The TonB C-terminal domain-containing protein from Burkholderia poses a problem of mixed chemistry. The site considered here includes the edge of a β-strand, whose backbone amides and carbonyls need partners once water is displaced, and beside it lie nonpolar side chains interspersed with polar and acidic ones. A binder has to accommodate all of these in a single pose.

Target sequence: MPAATAGERPDDTTPHAMPDAGQTRVESPVSAAPAQPRFVAHPECALVTPDYPPQSLRTGEHGTALVELETDAAGRVIAARVVTGSGYPRLDAAAREAALASRCAPYLENGVRSPMRARVPITFNLDE

Starting design, a 63-residue minibinder: DKYEFIYEAKKNIGKPAIIRGRLYFVLSVKPYVDDEGLYVIVSAYDYEKEEYVIKRFLVERFR

This is the structural model for those sequences.
């Protein structure tokens, strides 16, 4: 009698419809769930060059910070965060601040100016 | 060798340039001086690595 396990699939009574609809719908952090701008692989940005932090210059700190920036529809950078750090907080902070001060060309999606996100590697290098 | 990098970068601020066989767009060349030495900071976009690079060159040590 092989089909005896039909009961292990609780499926014919599915009140899974919308029992929590009120909870999910009401608690939706709509204002806190912004539409994620599209990720652009090769943004055209005029990066403000970060200064090499003086304390990092003296101590020989170096590395690459991968900074994610977000722009509004006009290409203004409105947010930046370090996705992958350089290993040194001072360098990471310099990279983030440079990205925040930068501007990008407006991103066009179907001919319409749109917000976007991009990741920009910024490398602080010691070259003797 | 670092002096050649600095020299070529300074000639090409705001332009693409091939320096040591690699293509950069040179953004700035700025001196920096403190108690310990004279440095030059070259900032550029590295087309091959697709990254911005800020290079510190120690030019003269004071101590």
């Amino acid at each position: 009698m092989p089909a005896a396990t039909a009961g292990e699939r609780p499926d014919d009574t599915t009140p899974h419809a919308m029992p929590d609809a009120g909870q999910t719908r009401v608690e939706s952090p709509v204002s806190a769930a912004p539409a994620q701008p599209r990720f652009v692989a090769h943004p055209e940005c005029a990066l403000v060059t970060p200064d090499y932090p003086p304390q990092s210059l003296r101590t020989g700190e170096h590395g690459t910070a991968l900074v994610e920036l977000e722009t509004d529809a006009a290409g203004r950078v409105i947010a930046a965060r370090v996705v992958t750090g350089s290993g040194y907080p001072r360098l990471d902070a310099a990279a983030r601040e440079a990205a925040l001060a930068s501007r990008c060309a407006p991103y066009l999606e179907n001919g319409v100016r749109s917000p976007m996100r991009a990741r920009v590697p910024i490398t602080f290098n010691l070259d003797e | 060798d670092k002096y050649e990098f600095i020299y070529e970068a300074k000639k090409n601020i705001g332009k693409p340039a091939i320096i040591r066989g690699r293509l950069y767009f040179v953004l700035s060349v700025k001196p920096y001086v403190d108690d310990e030495g004279l440095y030059v900071i070259v900032s550029a976009y590295d087309y091959e690595k697709e990254e911005y690079v800020i290079k510190r060159f120690l030019v003269e040590r004071f101590r």

Every structure and every shift in binding described here came from computation, not from experiment.

In the starting model, the binder's fourth strand paired with the target backbone from P121 to D127. Binder Y52 rested against target L47, V120 and I122, while binder I54 met target P50, Y52 and F124 (both chains have a tyrosine at position 52). Binder K30, E36 and K55 formed salt bridges with target D51, R58 and D127, respectively. Each variant carried one mutation in the binder and was compared with the template, meaning the best design up to that point.

E51→K, in the fourth strand, made a poorer predicted binder. Like the glutamate, the lysine lay against target P121 and hydrogen-bonded to T123, although binder K2 lost its contact with target E128. The reversed charge may have been less suitable, but the local contacts offered no clear explanation.

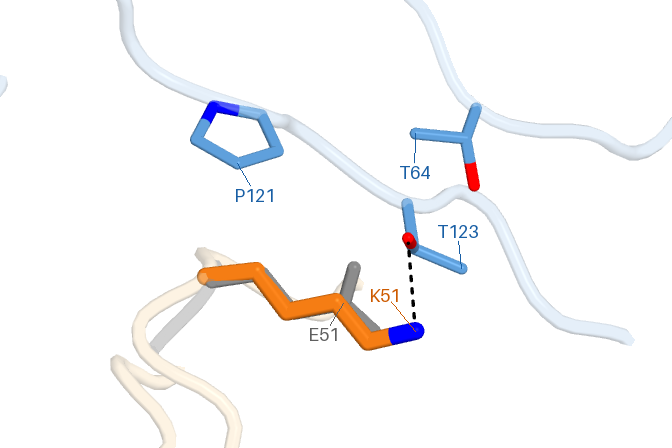
E51→K, with the old side chain in gray, the new one in orange, and target T64, P121 and T123 in blue. Dashes in these pictures mark polar contacts in a single prediction; the discussion ignores those that don't recur across predictions.

K55→W, farther along the same strand, underperformed in silico. The lysine's salt bridge with target D127 gave way to a contact between the indole ring and target N125. The added surface apparently did not make up for the lost charge pair.

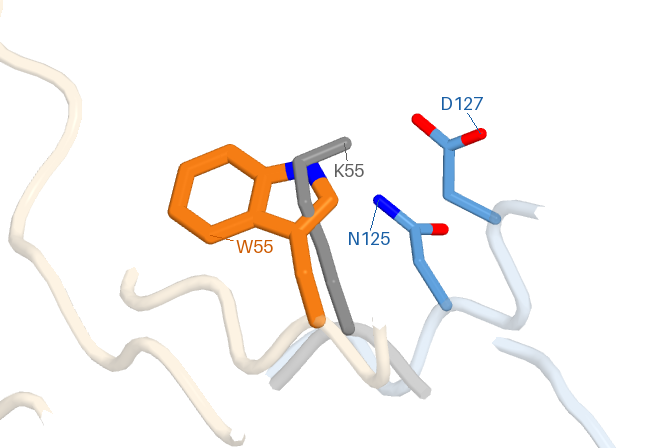
K55→W beside target N125 and D127.

With E51→D, computed binding went down sharply. The glutamate had reached target P121 and T123, whereas the aspartate variant could not be placed reliably on the target. Aspartate keeps the charge but is one methylene shorter, and the long lysine had cost less, so reach probably mattered more here than charge. Aspartate's low preference for β-strands may also have contributed.

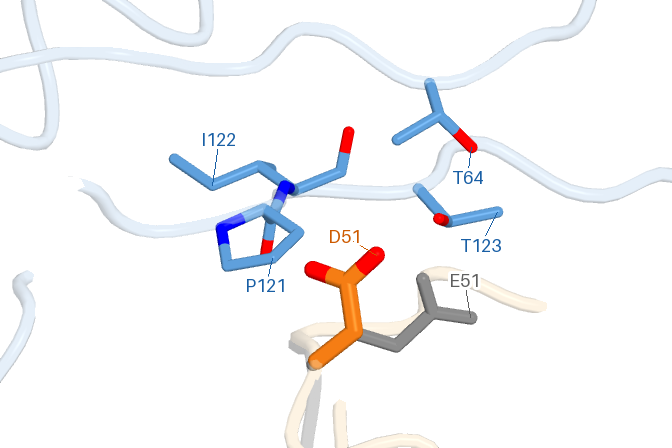
E51→D laid onto the template's pose, near target P121, I122 and T123.

E50→D, the same shortening one residue earlier, lowered computed binding. Both side chains only grazed target H42 and P121, so the contacts did not account for the loss. An effect on the conformation of the binder's own strand was one possibility.

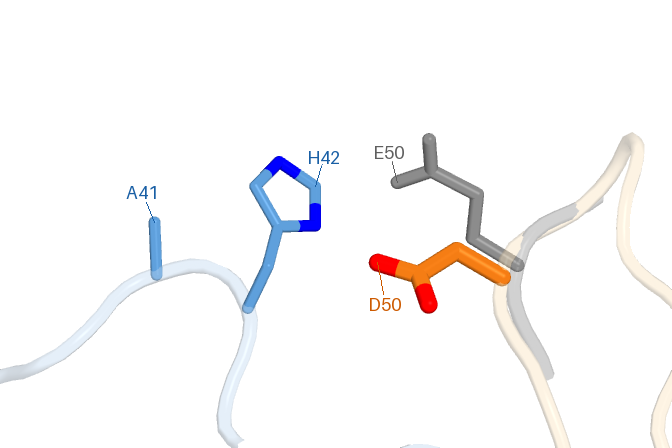
E50→D with target A41 and H42.

I54→M, in the middle of the paired strand, gave a far poorer predicted binder. The isoleucine had nestled against target P50, Y52 and F124 while its backbone hydrogen-bonded to T123 and N125. With methionine, no dependable complex emerged. Methionine is also nonpolar, but it is flexible and unbranched, which suggested that this patch required a particular shape as well as hydrophobicity.

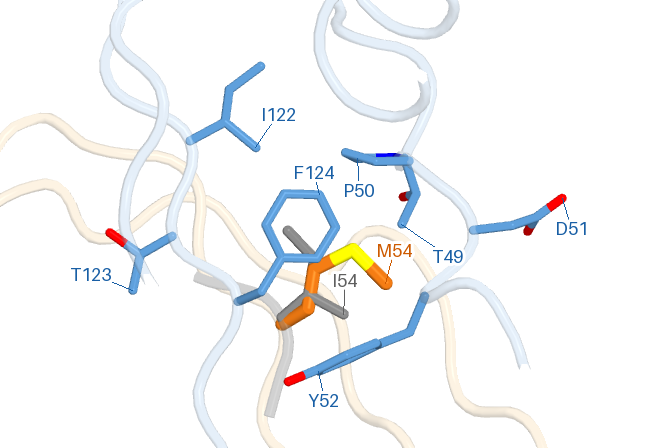
I54→M among target P50, Y52, I122 and F124.

Computed binding also fell steeply with I54→A, and the binder's position on the target became uncertain. A lone methyl group could hardly span target P50, Y52 and F124 as the isoleucine had. Alanine can form the same backbone hydrogen bonds in principle, so the strand pairing seemed to depend on support from the side chain.

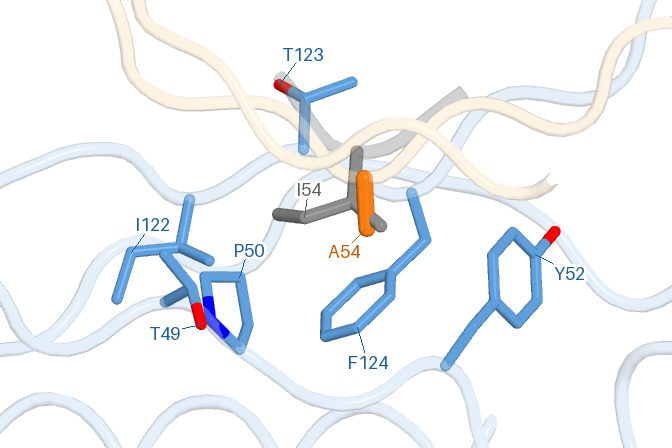
I54→A facing target P50, Y52 and F124.

Binder Y52→W underperformed badly in silico. The tryptophan kept the backbone pairing with target P121 and T123 and still touched L47 and I122. It lacked the tyrosine's contact with target V120 and its hydrogen bond to the C45 backbone. Nearby, binder L27 gained a contact with target L47, and binder S43 lost one with target T49. The larger ring probably fitted poorly and shifted the way the sheet sat.

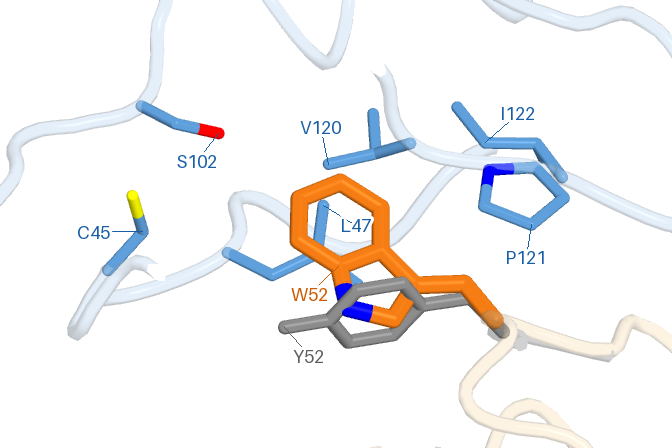
Binder Y52→W with target C45, L47, V120 and I122.

V53→I, between binder Y52 and I54, made a better predicted binder and became the template. Either side chain only brushed target T123, and the differences appeared elsewhere. Binder K55 came to rest on target N125 and gave up its salt bridge with D127, while binder L58 gained a backbone hydrogen bond to that aspartate. Binder K2 and R56 lost their contacts with target E128 and Y52, respectively. Isoleucine keeps the β-branching that suits a strand, and its extra carbon may have adjusted how the strand settled, though no direct contact explained the gain.

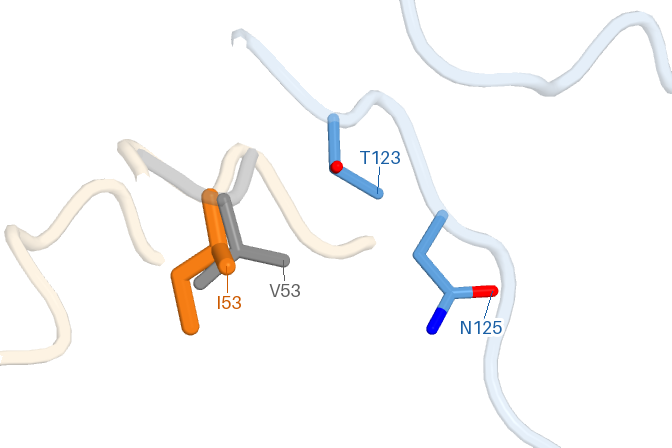
V53→I next to target T123 and N125.

On the template carrying I53, K55→W sent computed binding far down. The lysine had lain against both target N125 and D127, and the tryptophan kept only N125. Binder I53 made firmer contact with target T123, but the salt bridge from binder K30 to target D51 disappeared. Losing contacts with two acidic residues may explain the size of the drop.

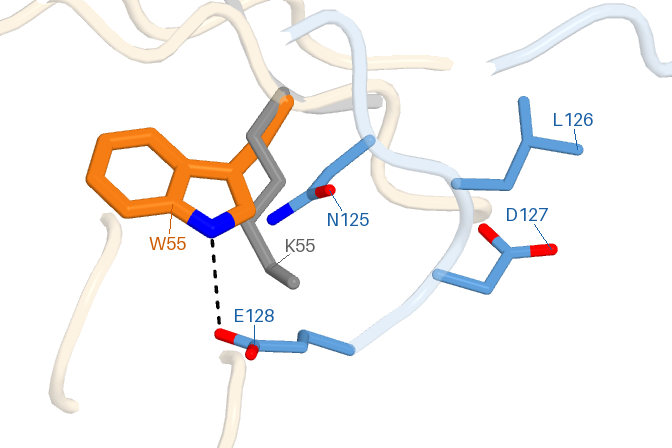
K55→W on the I53 template, with target N125, L126, D127 and E128.

E8→L, in the binder's first helix, left computed binding essentially unchanged and was not carried forward. Neither residue had a lasting contact with the target, which was consistent with charge at this position mattering little to the interface.

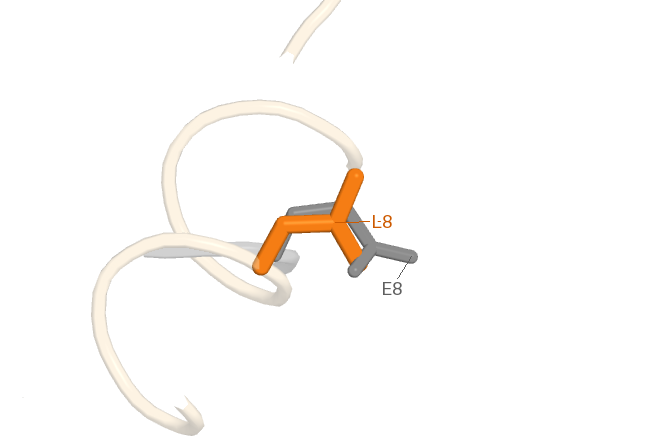
E8→L, with no target residue near enough to be drawn.

The E50→G variant was a poorer predicted binder. The glutamate had skimmed target H42 and P121, and glycine retained only a faint contact with P121. Because aspartate had also done worse while keeping both contacts, a likelier common cause was the backbone: both replacements favor a β-strand less than glutamate does.

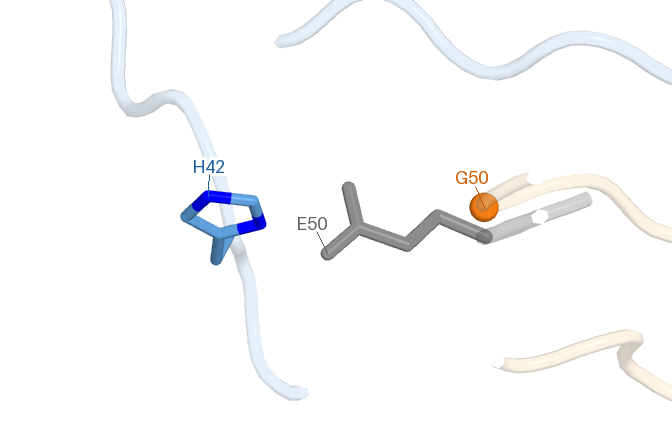
E50→G near target H42.

L27→I, in the second strand, performed about as well as the template in silico and was not adopted. Both isomers made only glancing contact with target L47 and T49. Hydrogen bonds from binder R56 to the target L57 backbone and from the binder L58 backbone to target D127 were lost without evident cost, suggesting that neither was essential.

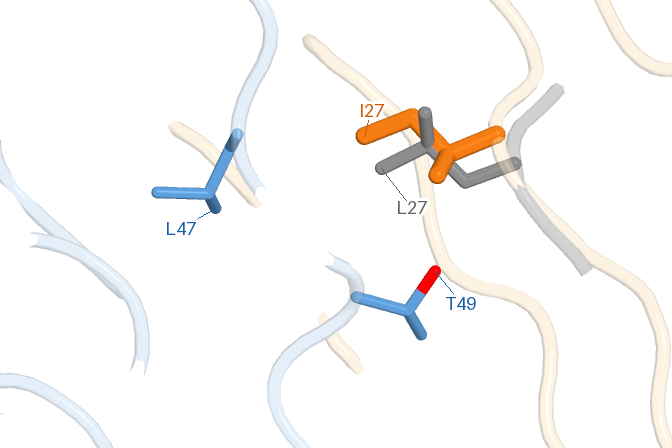
L27→I beside target L47 and T49.

With L58→F, toward the end of the fourth strand, computed binding went up, and this variant became the template, now carrying both I53 and F58. The leucine's backbone had hydrogen-bonded to target D127, which the phenylalanine scarcely reached. Contacts around target L57 were rearranged: binder Y39 replaced Y32 against it, and binder R56 lost its hydrogen bond to that residue's backbone. The ring may have acted indirectly, through packing within the binder, since its own contact with the target did not explain the improvement.

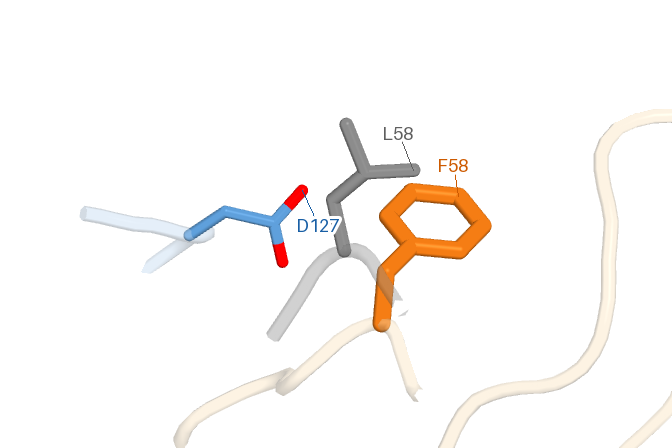
L58→F with target D127.

K55→W on this new template made no appreciable difference to computed binding, and the lysine was retained. Here the lysine had rested only on target N125. The tryptophan covered N125 and L126, and binder I53 also reached N125. Across the three templates, tryptophan was costly only where lysine had engaged target D127, so the penalty plausibly depended on what the lysine had been doing.

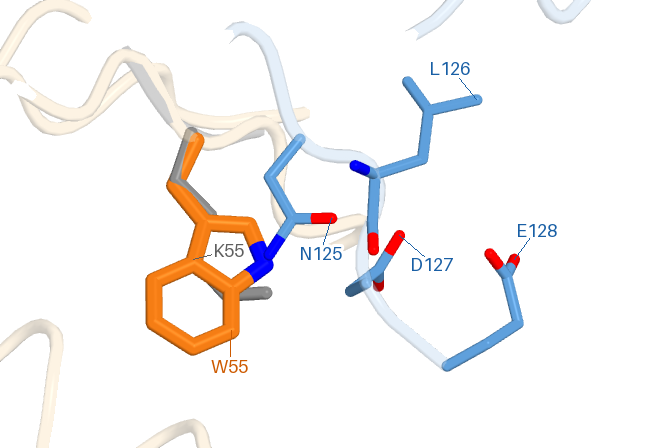
K55→W on the I53 and F58 template, with target N125, L126, D127 and E128.

I54→R produced a much poorer predicted binder, with no trustworthy bound arrangement. In the template's pose, a long, charged side chain would have replaced the isoleucine against target P50, Y52 and F124. That largely nonpolar patch probably offered little compensation for stripping water from a guanidinium group.

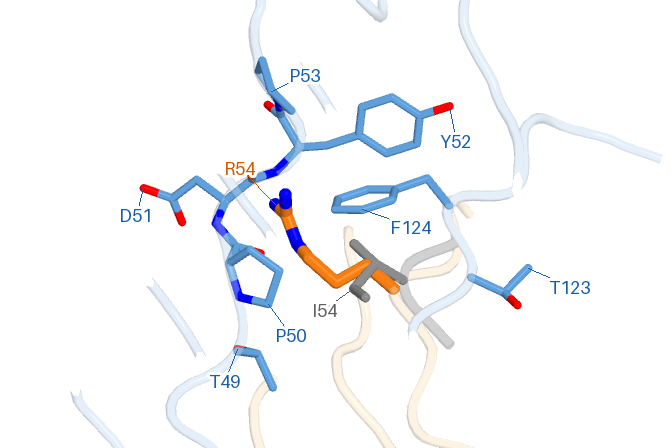
I54→R laid onto the template's pose, among target P50, D51, Y52 and F124.

Computed binding held steady with F57→H, and the template stayed as it was. The phenylalanine had lightly touched target D127, and the histidine was just as marginal against E128. This fourth-strand position appeared too peripheral for the polarity of its ring to matter much.

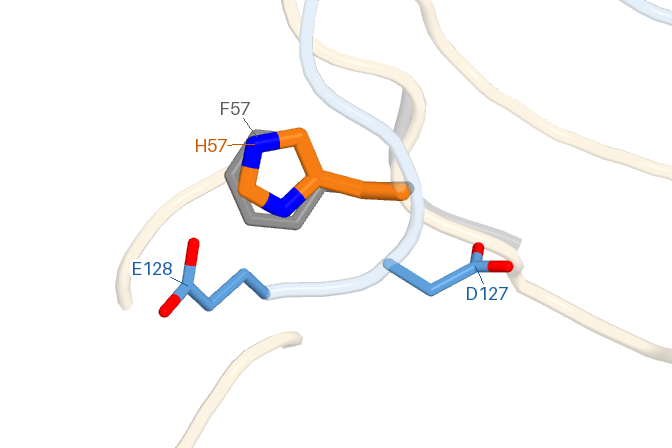
F57→H near target D127 and E128.

I54→F underperformed by a wide margin in silico. The isoleucine's contacts with target P50, Y52 and F124 gave way to a model with no reliable placement. An aromatic ring might seem a natural partner for two aromatic target residues, but it was probably too bulky to fit while the strands stayed paired.

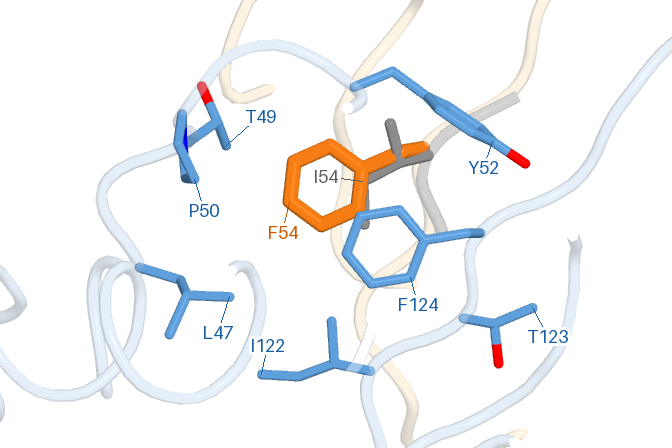
I54→F with target P50, Y52, I122 and F124.

Binder Y52→Q drove computed binding down steeply and left the docking unresolved. The tyrosine had covered target L47, V120 and I122 while pairing with the backbone of P121 and T123. Glutamine can form hydrogen bonds, but it presumably lacked the broad, flat surface that those three aliphatic side chains required.

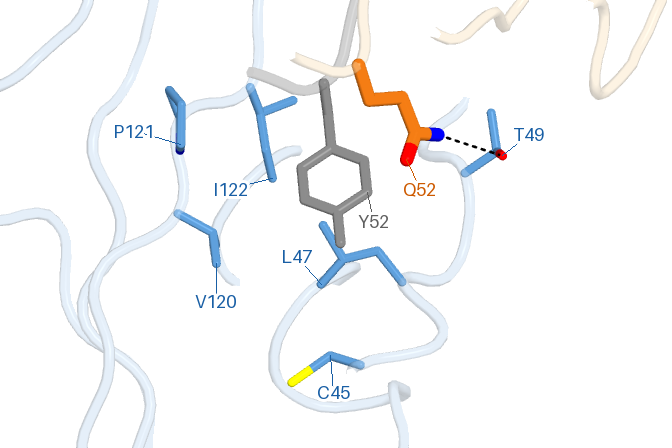
Binder Y52→Q with target L47, V120, P121 and I122.

The best design overall carried V53→I and L58→F. It was a far better predicted binder than the starting design, and its interface was modelled with confidence.

Final design: DKYEFIYEAKKNIGKPAIIRGRLYFVLSVKPYVDDEGLYVIVSAYDYEKEEYIIKRFFVERFR

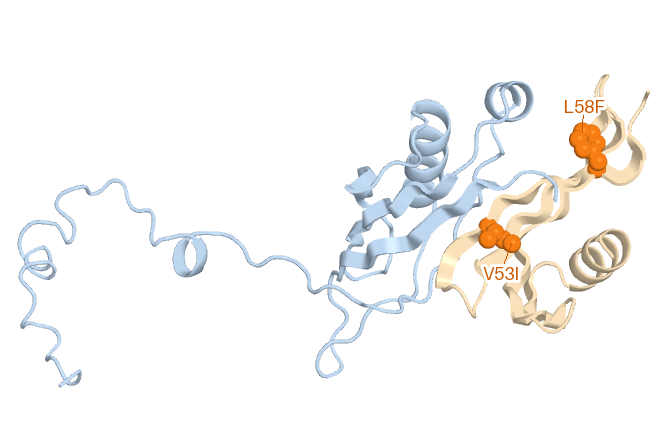
The final complex, with the target in pale blue, the binder in pale orange, and the changed side chains I53 and F58 as orange spheres.

The predictions favored a binder strand paired with the target backbone at P121, T123 and N125 and anchored by two closely fitted side chains. Binder position 52 needed tyrosine against target L47, V120 and I122, with neither tryptophan nor glutamine an adequate substitute. Position 54 needed isoleucine against target P50, Y52 and F124, where smaller, more flexible, aromatic and charged replacements all fared far worse. Around these anchors, binder E51 hydrogen-bonded to target T123, K30 paired with target D51, and K55 lay on target N125. Binder L27 and S43 covered target T49, while binder Y39, I41 and R56 together covered target Y52, L57 and L126.

The models also favored isoleucine at 53 and phenylalanine at 58, slightly larger nonpolar residues that made little direct contact with the target, and they tolerated the changes tried at 8, 27 and 57. They argued against altering either anchor, shortening the glutamates at 50 and 51, putting lysine at 51, or replacing K55 with tryptophan where the lysine engaged target D127.